# Antibody Fv variants against a winged helix-turn-helix protein

The target is a winged helix-turn-helix domain-containing protein from Thermoplasmata.

Target sequence: MDVSRMFGESAGKVWNYLMERGPSSERKLRRKTKLEEREFFGAVGWLAREDKIAKERNIYMIGKTNLTWEIGSRAGKVWKALSIWGELSEDELSNLLDMERREVLSALGWLAREDKVEFVNNRWRLKEIIE

Starting Fv, numbered sequentially along each of VH and VL: VH: QVQLVQSGAEVKKPGSSVKVSCKASGGISRRNAFNWVRQAPGQGLEWMGGINIYEGVTNYAQKFQGRVTITADKSTSTAYMELSSLRSEDTAVYYCARKTSSGSSSNYAMGVWGQGTTVTVSS VL: QSVLTQPPSASGTPGQRVTISCSGSSSNIGALGVNWYQQLPGTAPKLLIYDNNKRPSGVPDRFSGSKSGTSASLAISGLQSEDEADYYCAALDSSLEELVFGGGIKLTVL

Folding the sequences together gives this model.
């Protein structure tokens, strides 16, 4: 599955809902956008990397992100794990890094927005350098 | 077919350093880390650390932290392992290893191994 | 002392099935894939099994792997004299952030 289609399109759905309806809870966003867990938390990471989403407690809103330390630092850890250990599933990343699945997914969304990762056969890996 | 060719055997005195090289004949990729594994005479395998040559990211086993330095030269597709402050218990065969270039697996599933470099530490 | 525990030796007769065990913890075998290596005397290790039960190209299907909880097993069916070697299990340990090996098991074919 193409990562930009998986996360980028989902990010658009989350963005549009927040723009039309204002600040919203996680539960409401997932239900109204009909996004599954991977798509939703990946979309949050994608939008956070774009500096377009903020979160206070359990409420998401449009704005400059306050998630850089939370999601961005986790993205760094995921990137390092993929650099050293290669292709890893979401469960393997969760176990290796002691992260909840949602945290892994948002980190992957952040990395996907940076065009650094791809998803093949249920495993995540670094994109090759195109020369 | 990827082959890993290591530098030759070394005899060293206690307190000195050794630097072992490992050249990959099939090139390198962003997805493949090189691993260093040693084996003392009559003993088991022991992972020392690894490097992703493209990303420049290293990881060291805690046992060797402070004594081991793993580096690489992208232009020659060569990884290096340097072990300092050598002791007699550092006498071992030192292997480099990585995953096969084809097929999907993690870098820690090492399908390609160098021939090994014997390092003997004696006074 | 190795992080993964293997018995020091095992034996079997030609044509029989032997099972080689490896015991770990929730931070390694319990959470991440297990690899198996064969090492003939005087040679580099050879990957036999990866991701618990997958065989690299060129490894006969009489070698098989399995995992249950924090333990892993390598089975060798139709035992042959050339199977006499040392066998190592290996996994990534999340607590150490290191690759860990079993102590190795010497298989003798009688």

All structures and binding effects described here come from computation, not from measurement.

## Step 1: VL A31N/E97G

VL A31N/E97G is predicted to favor binding relative to the starting design and becomes the incumbent, the best design so far. In CDR-L1, asparagine rests against target N95 as alanine does, though without the backbone hydrogen bond. In CDR-L3, position 97 only grazes target W85 before and after. Elsewhere, the VH R30 backbone gains a hydrogen bond to target E128. These small shifts do not clearly explain the gain or assign it to either mutation.

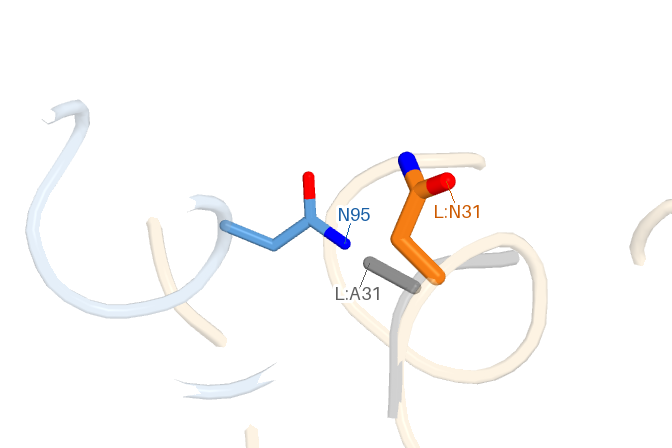
VL A31N beside target N95, with the old side chain in gray, the new one in orange and the target in blue. In every panel, a dashed line is a polar contact in that particular model; only those that persist from model to model count as bonds in the text.

## Step 2: VH S29N/N52L

Carrying VH S29N/N52L, the modeled complex appears far less stable than the incumbent, and the pair is dropped. In CDR-H1, position 29 loses its hydrogen bond to target E128, while neighboring VH R30 lets go of target L126, K127 and E128. In CDR-H2, leucine still meets target S83 but cannot reproduce the asparagine's hydrogen bond to its backbone. Either loss of polar anchoring could account for the decline.

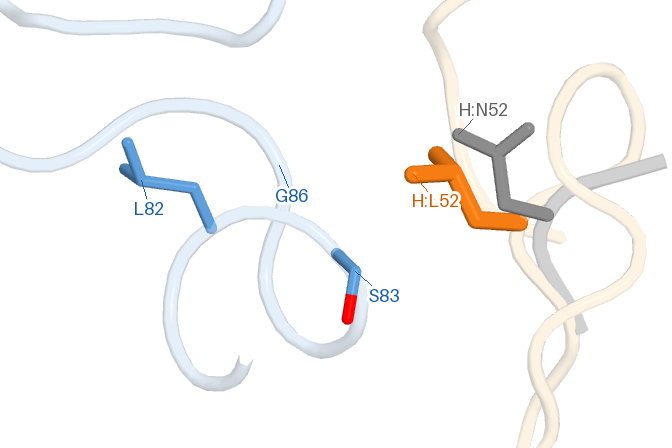
VH N52L with target L82, S83 and G86, the old binder laid onto the new pose.

## Step 3: VH S106E/VL L92Q

The modeled complex suggests that VH S106E/VL L92Q loosens binding, so the incumbent stays. VH S106, in CDR-H3, hydrogen-bonds to target R123. Glutamate forms no salt bridge in its place and instead brushes the like-charged target E87. In CDR-L3, glutamine keeps the leucine's contact with target W85 but loses L96, and the bond from VH R30 to target E128 also disappears. Both mutations plausibly contribute.

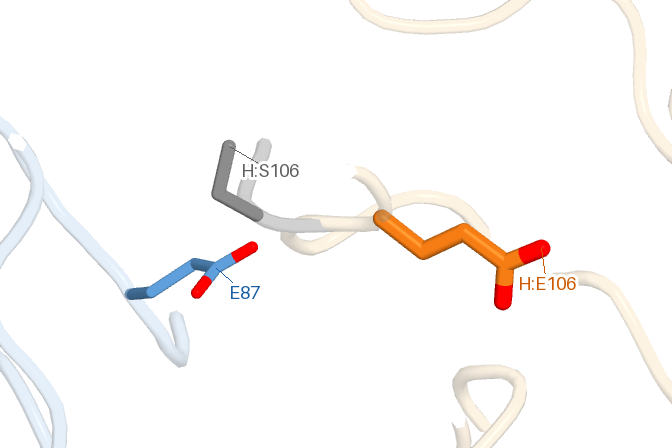
VH S106E with target E87, the old binder superposed on the new pose.

## Step 4: VH N107A/VL S94N

VH N107A/VL S94N is predicted to disfavor binding and is not retained. VH N107, in CDR-H3, lies loosely near target E87, L88, E92 and R123, whereas alanine settles against W85, G86 and E87. In CDR-L3, the new asparagine keeps the serine's contact with target L96 and adds a hydrogen bond to the N95 backbone. These local gains do not explain the result, which may reflect losses elsewhere, between VH R30 and target E128 and between VH E55 and target S83.

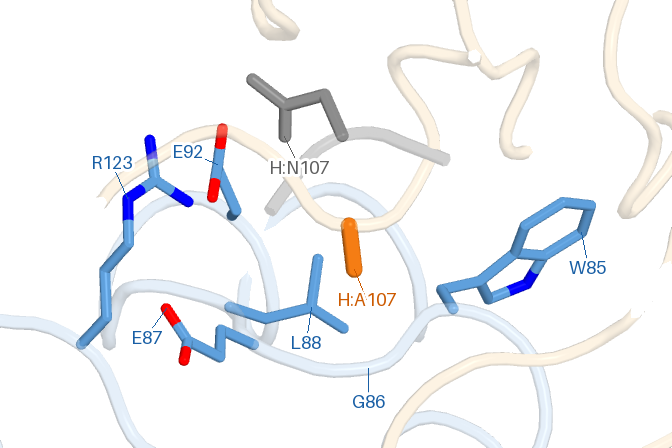
VH N107A among target W85, G86, E87, L88, E92 and R123.

## Step 5: VH S105N/VL G33P

With VH S105N/VL G33P, the computed complex appears more stable than the incumbent, and both mutations are carried forward. In CDR-H3, asparagine reaches target E87, where serine has no lasting contact. In CDR-L1, proline lies against target E92, which glycine only skims. VH N107 also engages, hydrogen-bonding to the backbone of target I84 and pairing its own backbone with that of W85. A longer side chain and a stiffer loop may together seat CDR-H3 better, though their shares cannot be separated.

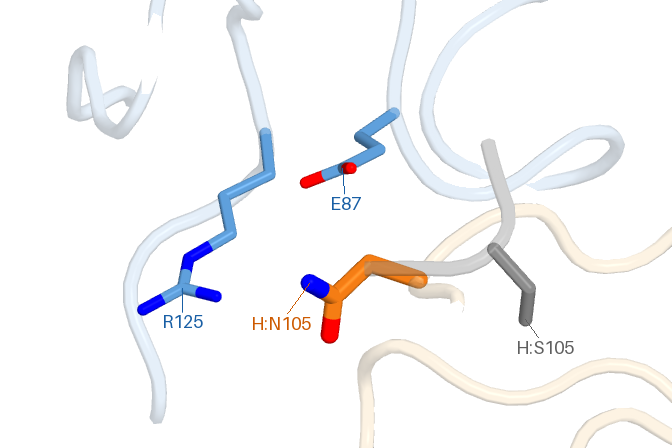
VH S105N with target E87 and R125.

## Step 6: VL N31S/L99P

Modeling suggests that VL N31S/L99P weakens binding relative to the incumbent, which is kept. Serine preserves the contact and backbone hydrogen bond with target N95, and proline, in CDR-L3, still meets target W85. The visible loss is remote: the salt bridge between VH R31 and target E128. Proline may strain its loop, but the contacts at the mutated positions offer no explanation.

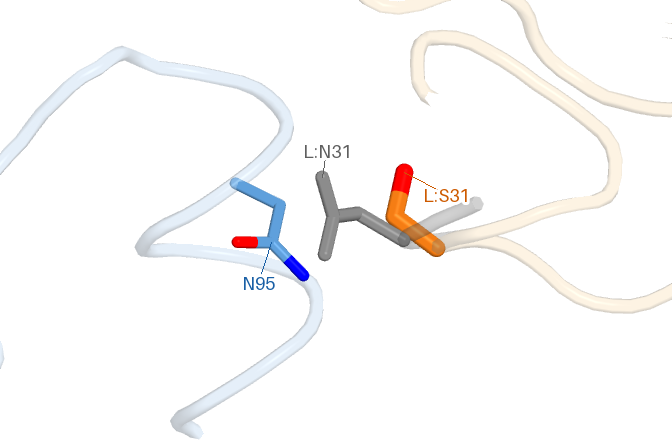
VL N31S next to target N95.

## Step 7: VH R30K/VL S94P

VH R30K/VL S94P is predicted to disfavor binding strongly and is discarded. VH R30 hydrogen-bonds to the backbone of target K127 and leans on I129, while lysine, despite its equal charge, holds no steady contact. Proline keeps the serine's contact with target L96, and VH N107 loses its packing against target I84. The reach and hydrogen-bonding capacity of arginine's guanidinium group probably matter, although the proline may carry its own cost.

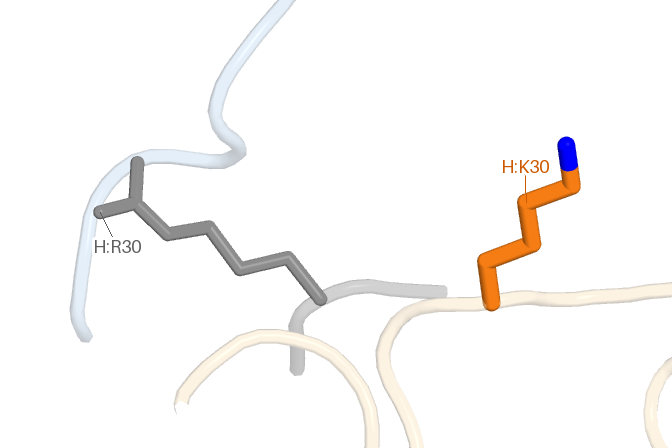
VH R30K, the old binder laid onto the new pose, with no target residue near enough to draw.

## Step 8: VH N105T

Carrying VH N105T, the modeled complex appears about as stable as the incumbent, so asparagine stays. The shorter, branched threonine only grazes target E87, against which asparagine rests. That packing alone therefore seems to be worth little in this background.

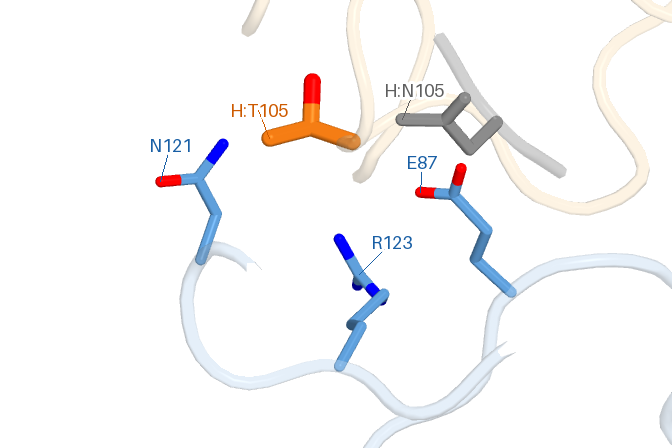
VH N105T with target E87, N121 and R123, the old binder superposed on the new pose.

## Step 9: VH A33T/N105T

The modeled complex suggests that VH A33T/N105T leaves binding essentially unchanged, and neither mutation is adopted. In CDR-H1, threonine exchanges the alanine's nonpolar contact with target I84 for hydrogen bonds to the backbone of S83 and I84. VH T105 again makes only glancing contact with target E87. Since N105T is neutral alone, the exchange at VH position 33 appears roughly even, perhaps because burying a hydroxyl costs what its bonds return.

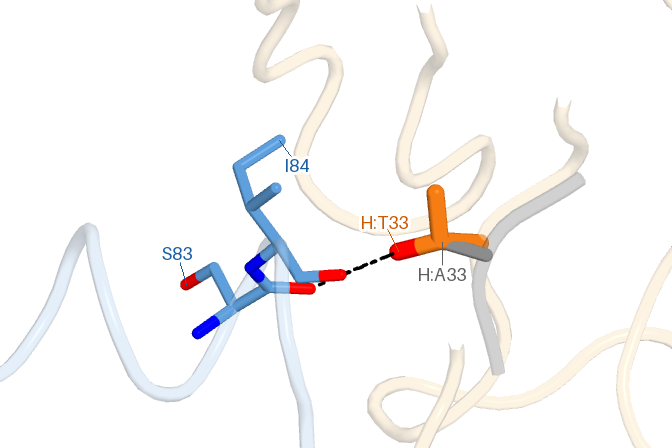
VH A33T beside target S83 and I84.

## Step 10: VL L32F

VL L32F, within CDR-L1, is predicted to favor binding and joins the incumbent. Phenylalanine meets the same target residues as leucine, E92 and L96. Around it, VH N105 gains a hydrogen bond to target E87 and VL P33 eases away from target E92. VL D51 loses both its unfavorable proximity to target E92 and its salt bridge with R123. The gain belongs to this mutation, but may arise from the surrounding adjustment as much as from the ring's own packing.

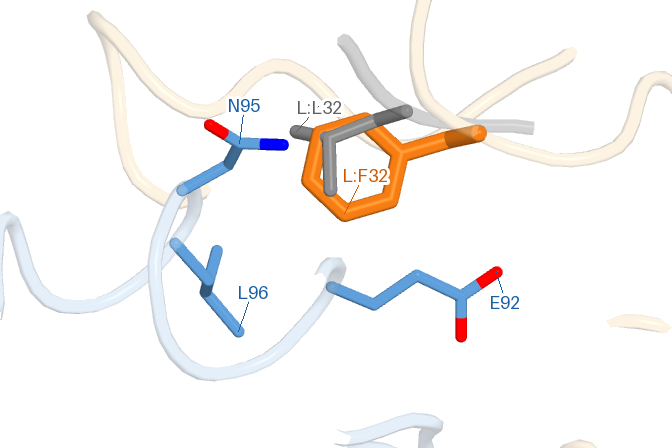
VL L32F with target E92, N95 and L96.

## Step 11: VH N105L/VL S94I

With VH N105L/VL S94I, the computed complex appears far less stable than the incumbent, and the pair is rejected. Leucine gives up the asparagine's side-chain and backbone hydrogen bonds with target E87, leaving a nonpolar group near a carboxylate. Isoleucine shifts the contact of VL position 94 from target N95 to L96, while VL N31 gains a hydrogen bond to N95. Given the earlier tolerance of threonine, VH position 105 may need polarity more than close packing, but the isoleucine could also be responsible.

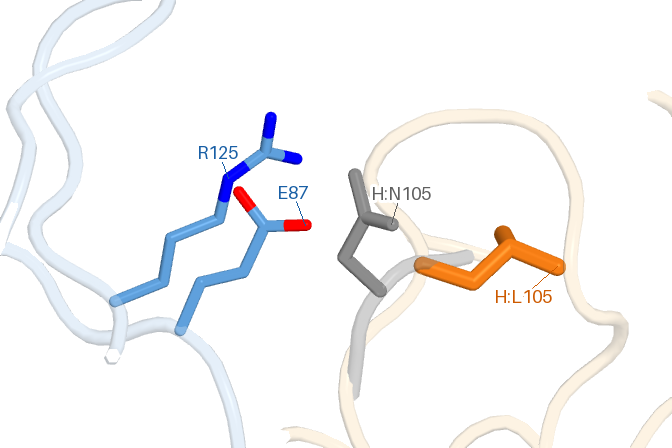
VH N105L with target E87 and R125.

## Step 12: VH I28V/VL G97S

Modeling suggests that VH I28V/VL G97S does not appreciably change binding, and the incumbent stands. Neither isoleucine nor valine at this CDR-H1 position steadily engages the target. VL G97 skims target W85 and L96, and serine skims only W85. Both positions are peripheral, which probably explains their tolerance of modest changes.

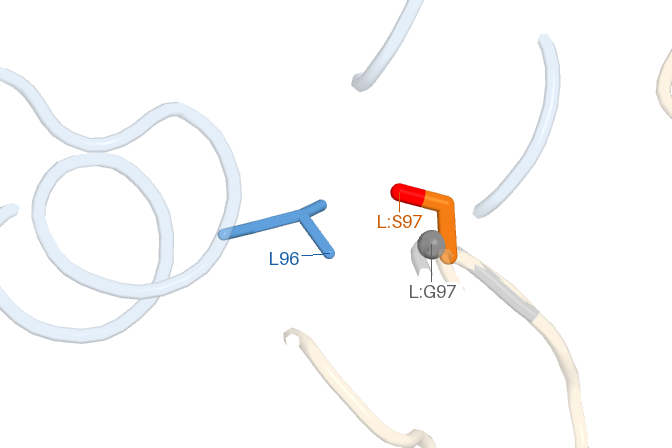
VL G97S near target L96.

## Step 13: VL L92N

VL L92N is predicted to disfavor binding, so leucine is retained. Asparagine still contacts target W85, and VL S94 even gains contact with target L96. The likely cause is chemical: an amide is costly to remove from water and offers the indole ring less nonpolar surface than leucine does. The decline of the glutamine-bearing pair in step 3 fits this reading.

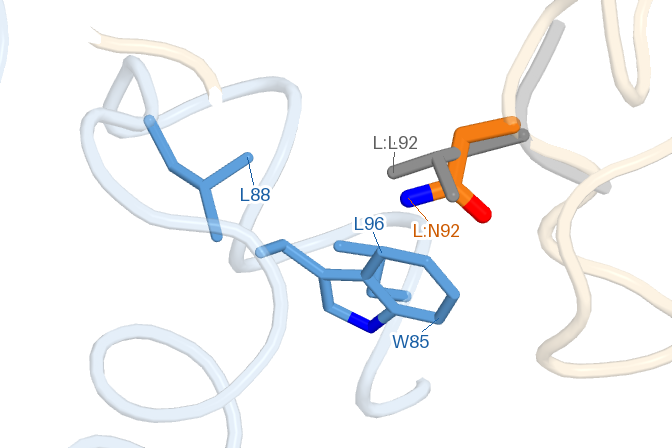
VL L92N with target W85, L88 and L96.

## Step 14: VL P33L/L99D

Carrying VL P33L/L99D, the modeled complex appears less stable than the incumbent, which remains in place. Leucine at position 33 reaches target R123, whereas proline only brushes E92. Aspartate at position 99 replaces nonpolar packing against target W85 with a hydrogen bond. Framework residue VH W47 also loses target W85, and VH N105 loosens its hold on target E87. New contacts with target W79 and L96 do not compensate. A charge amid the hydrophobic residues around target W85 is a plausible cause, though it is not tested alone.

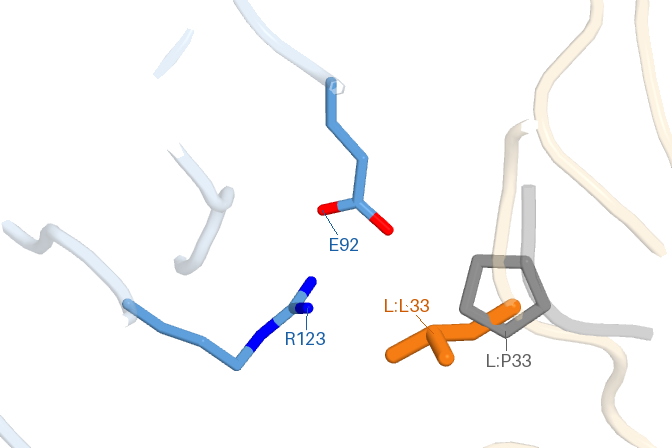
VL P33L with target E92 and R123.

## Step 15: VH N107I

The modeled complex suggests that VH N107I loosens binding, and asparagine is kept. VH N107 lies along target I84, W85 and G86 and hydrogen-bonds to the backbone of S83, I84 and W85. Isoleucine makes none of these bonds and sits against target E87 and L88 instead. VH K99 gains a salt bridge with target E87 as VH N105 loses packing and a hydrogen bond there. The amide probably suits the exposed backbone at the end of the target helix in a way that neither isoleucine nor alanine can.

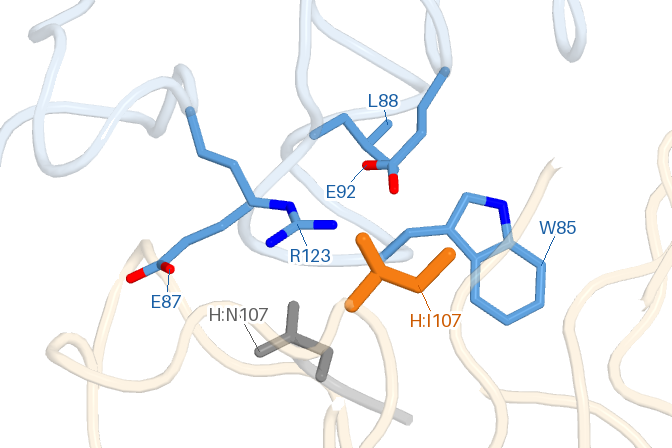
VH N107I with target W85, E87, L88, E92 and R123, the old binder laid onto the new pose.

## Step 16: VH T58M/VL F32N

VH T58M/VL F32N is predicted to have a neutral influence on binding and is not adopted. In CDR-H2, threonine grazes target I84, and methionine grazes both K80 and I84. VL N32 loses the phenylalanine's contact with target L96 and scarcely reaches E92. The contacts do not explain why this loss is tolerated: either methionine compensates, or the aromatic ring is not essential.

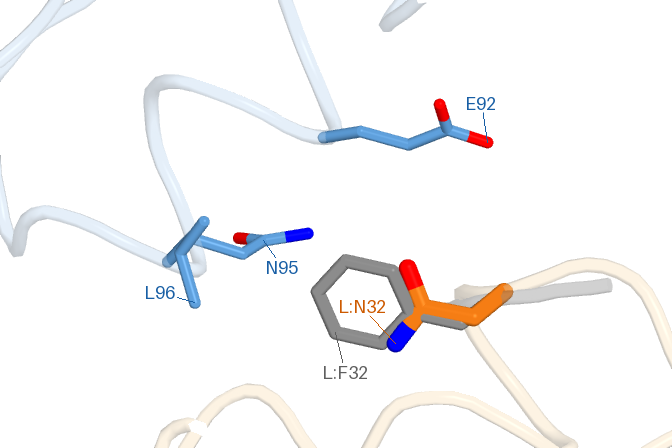
VL F32N with target E92, N95 and L96.

## The design carrying VH S105N and VL A31N/L32F/G33P/E97G

The best design overall is the incumbent from step 10, which includes the mutations of steps 1 and 5. It is predicted to bind far better than the starting Fv, and its interface is modeled with confidence.

Final sequence: VH: QVQLVQSGAEVKKPGSSVKVSCKASGGISRRNAFNWVRQAPGQGLEWMGGINIYEGVTNYAQKFQGRVTITADKSTSTAYMELSSLRSEDTAVYYCARKTSSGSNSNYAMGVWGQGTTVTVSS VL: QSVLTQPPSASGTPGQRVTISCSGSSSNIGNFPVNWYQQLPGTAPKLLIYDNNKRPSGVPDRFSGSKSGTSASLAISGLQSEDEADYYCAALDSSLGELVFGGGIKLTVL

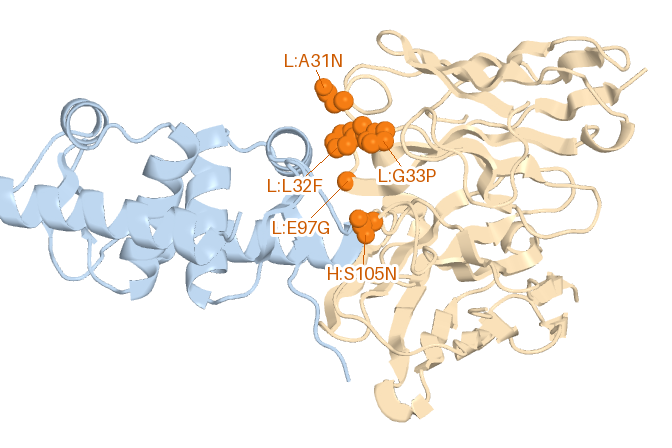
The whole final complex, with the target in pale blue, the binder in pale orange and side chains that differ from the start as orange spheres.

The predictions favor a binder that surrounds target W85 with nonpolar and aromatic side chains, here VH W47, VH Y108, VL L92 and VL L99, and meets the adjoining target backbone with asparagines at VH positions 52 and 107. The evidence is firmest for VL L92 and VH N107, each mutated alone. Paired mutations also support keeping VH S29 and R30, which with VH R31 hold the target segment from L126 to I129.

Beside target E87, the predictions favor a polar residue at VH position 105, with asparagine and threonine comparable where tested. Phenylalanine outperforms leucine at VL position 32, though it may not be the only solution, and VL N31, P33 and G97 are supported only as members of pairs. The changes to avoid are nonpolar replacements for the hydrogen-bonding VH asparagines, polar or charged replacements for the leucines around target W85, and probably lysine at VH position 30. Serine is the safer choice at VL position 94, since every pair that replaces it lowers predicted binding.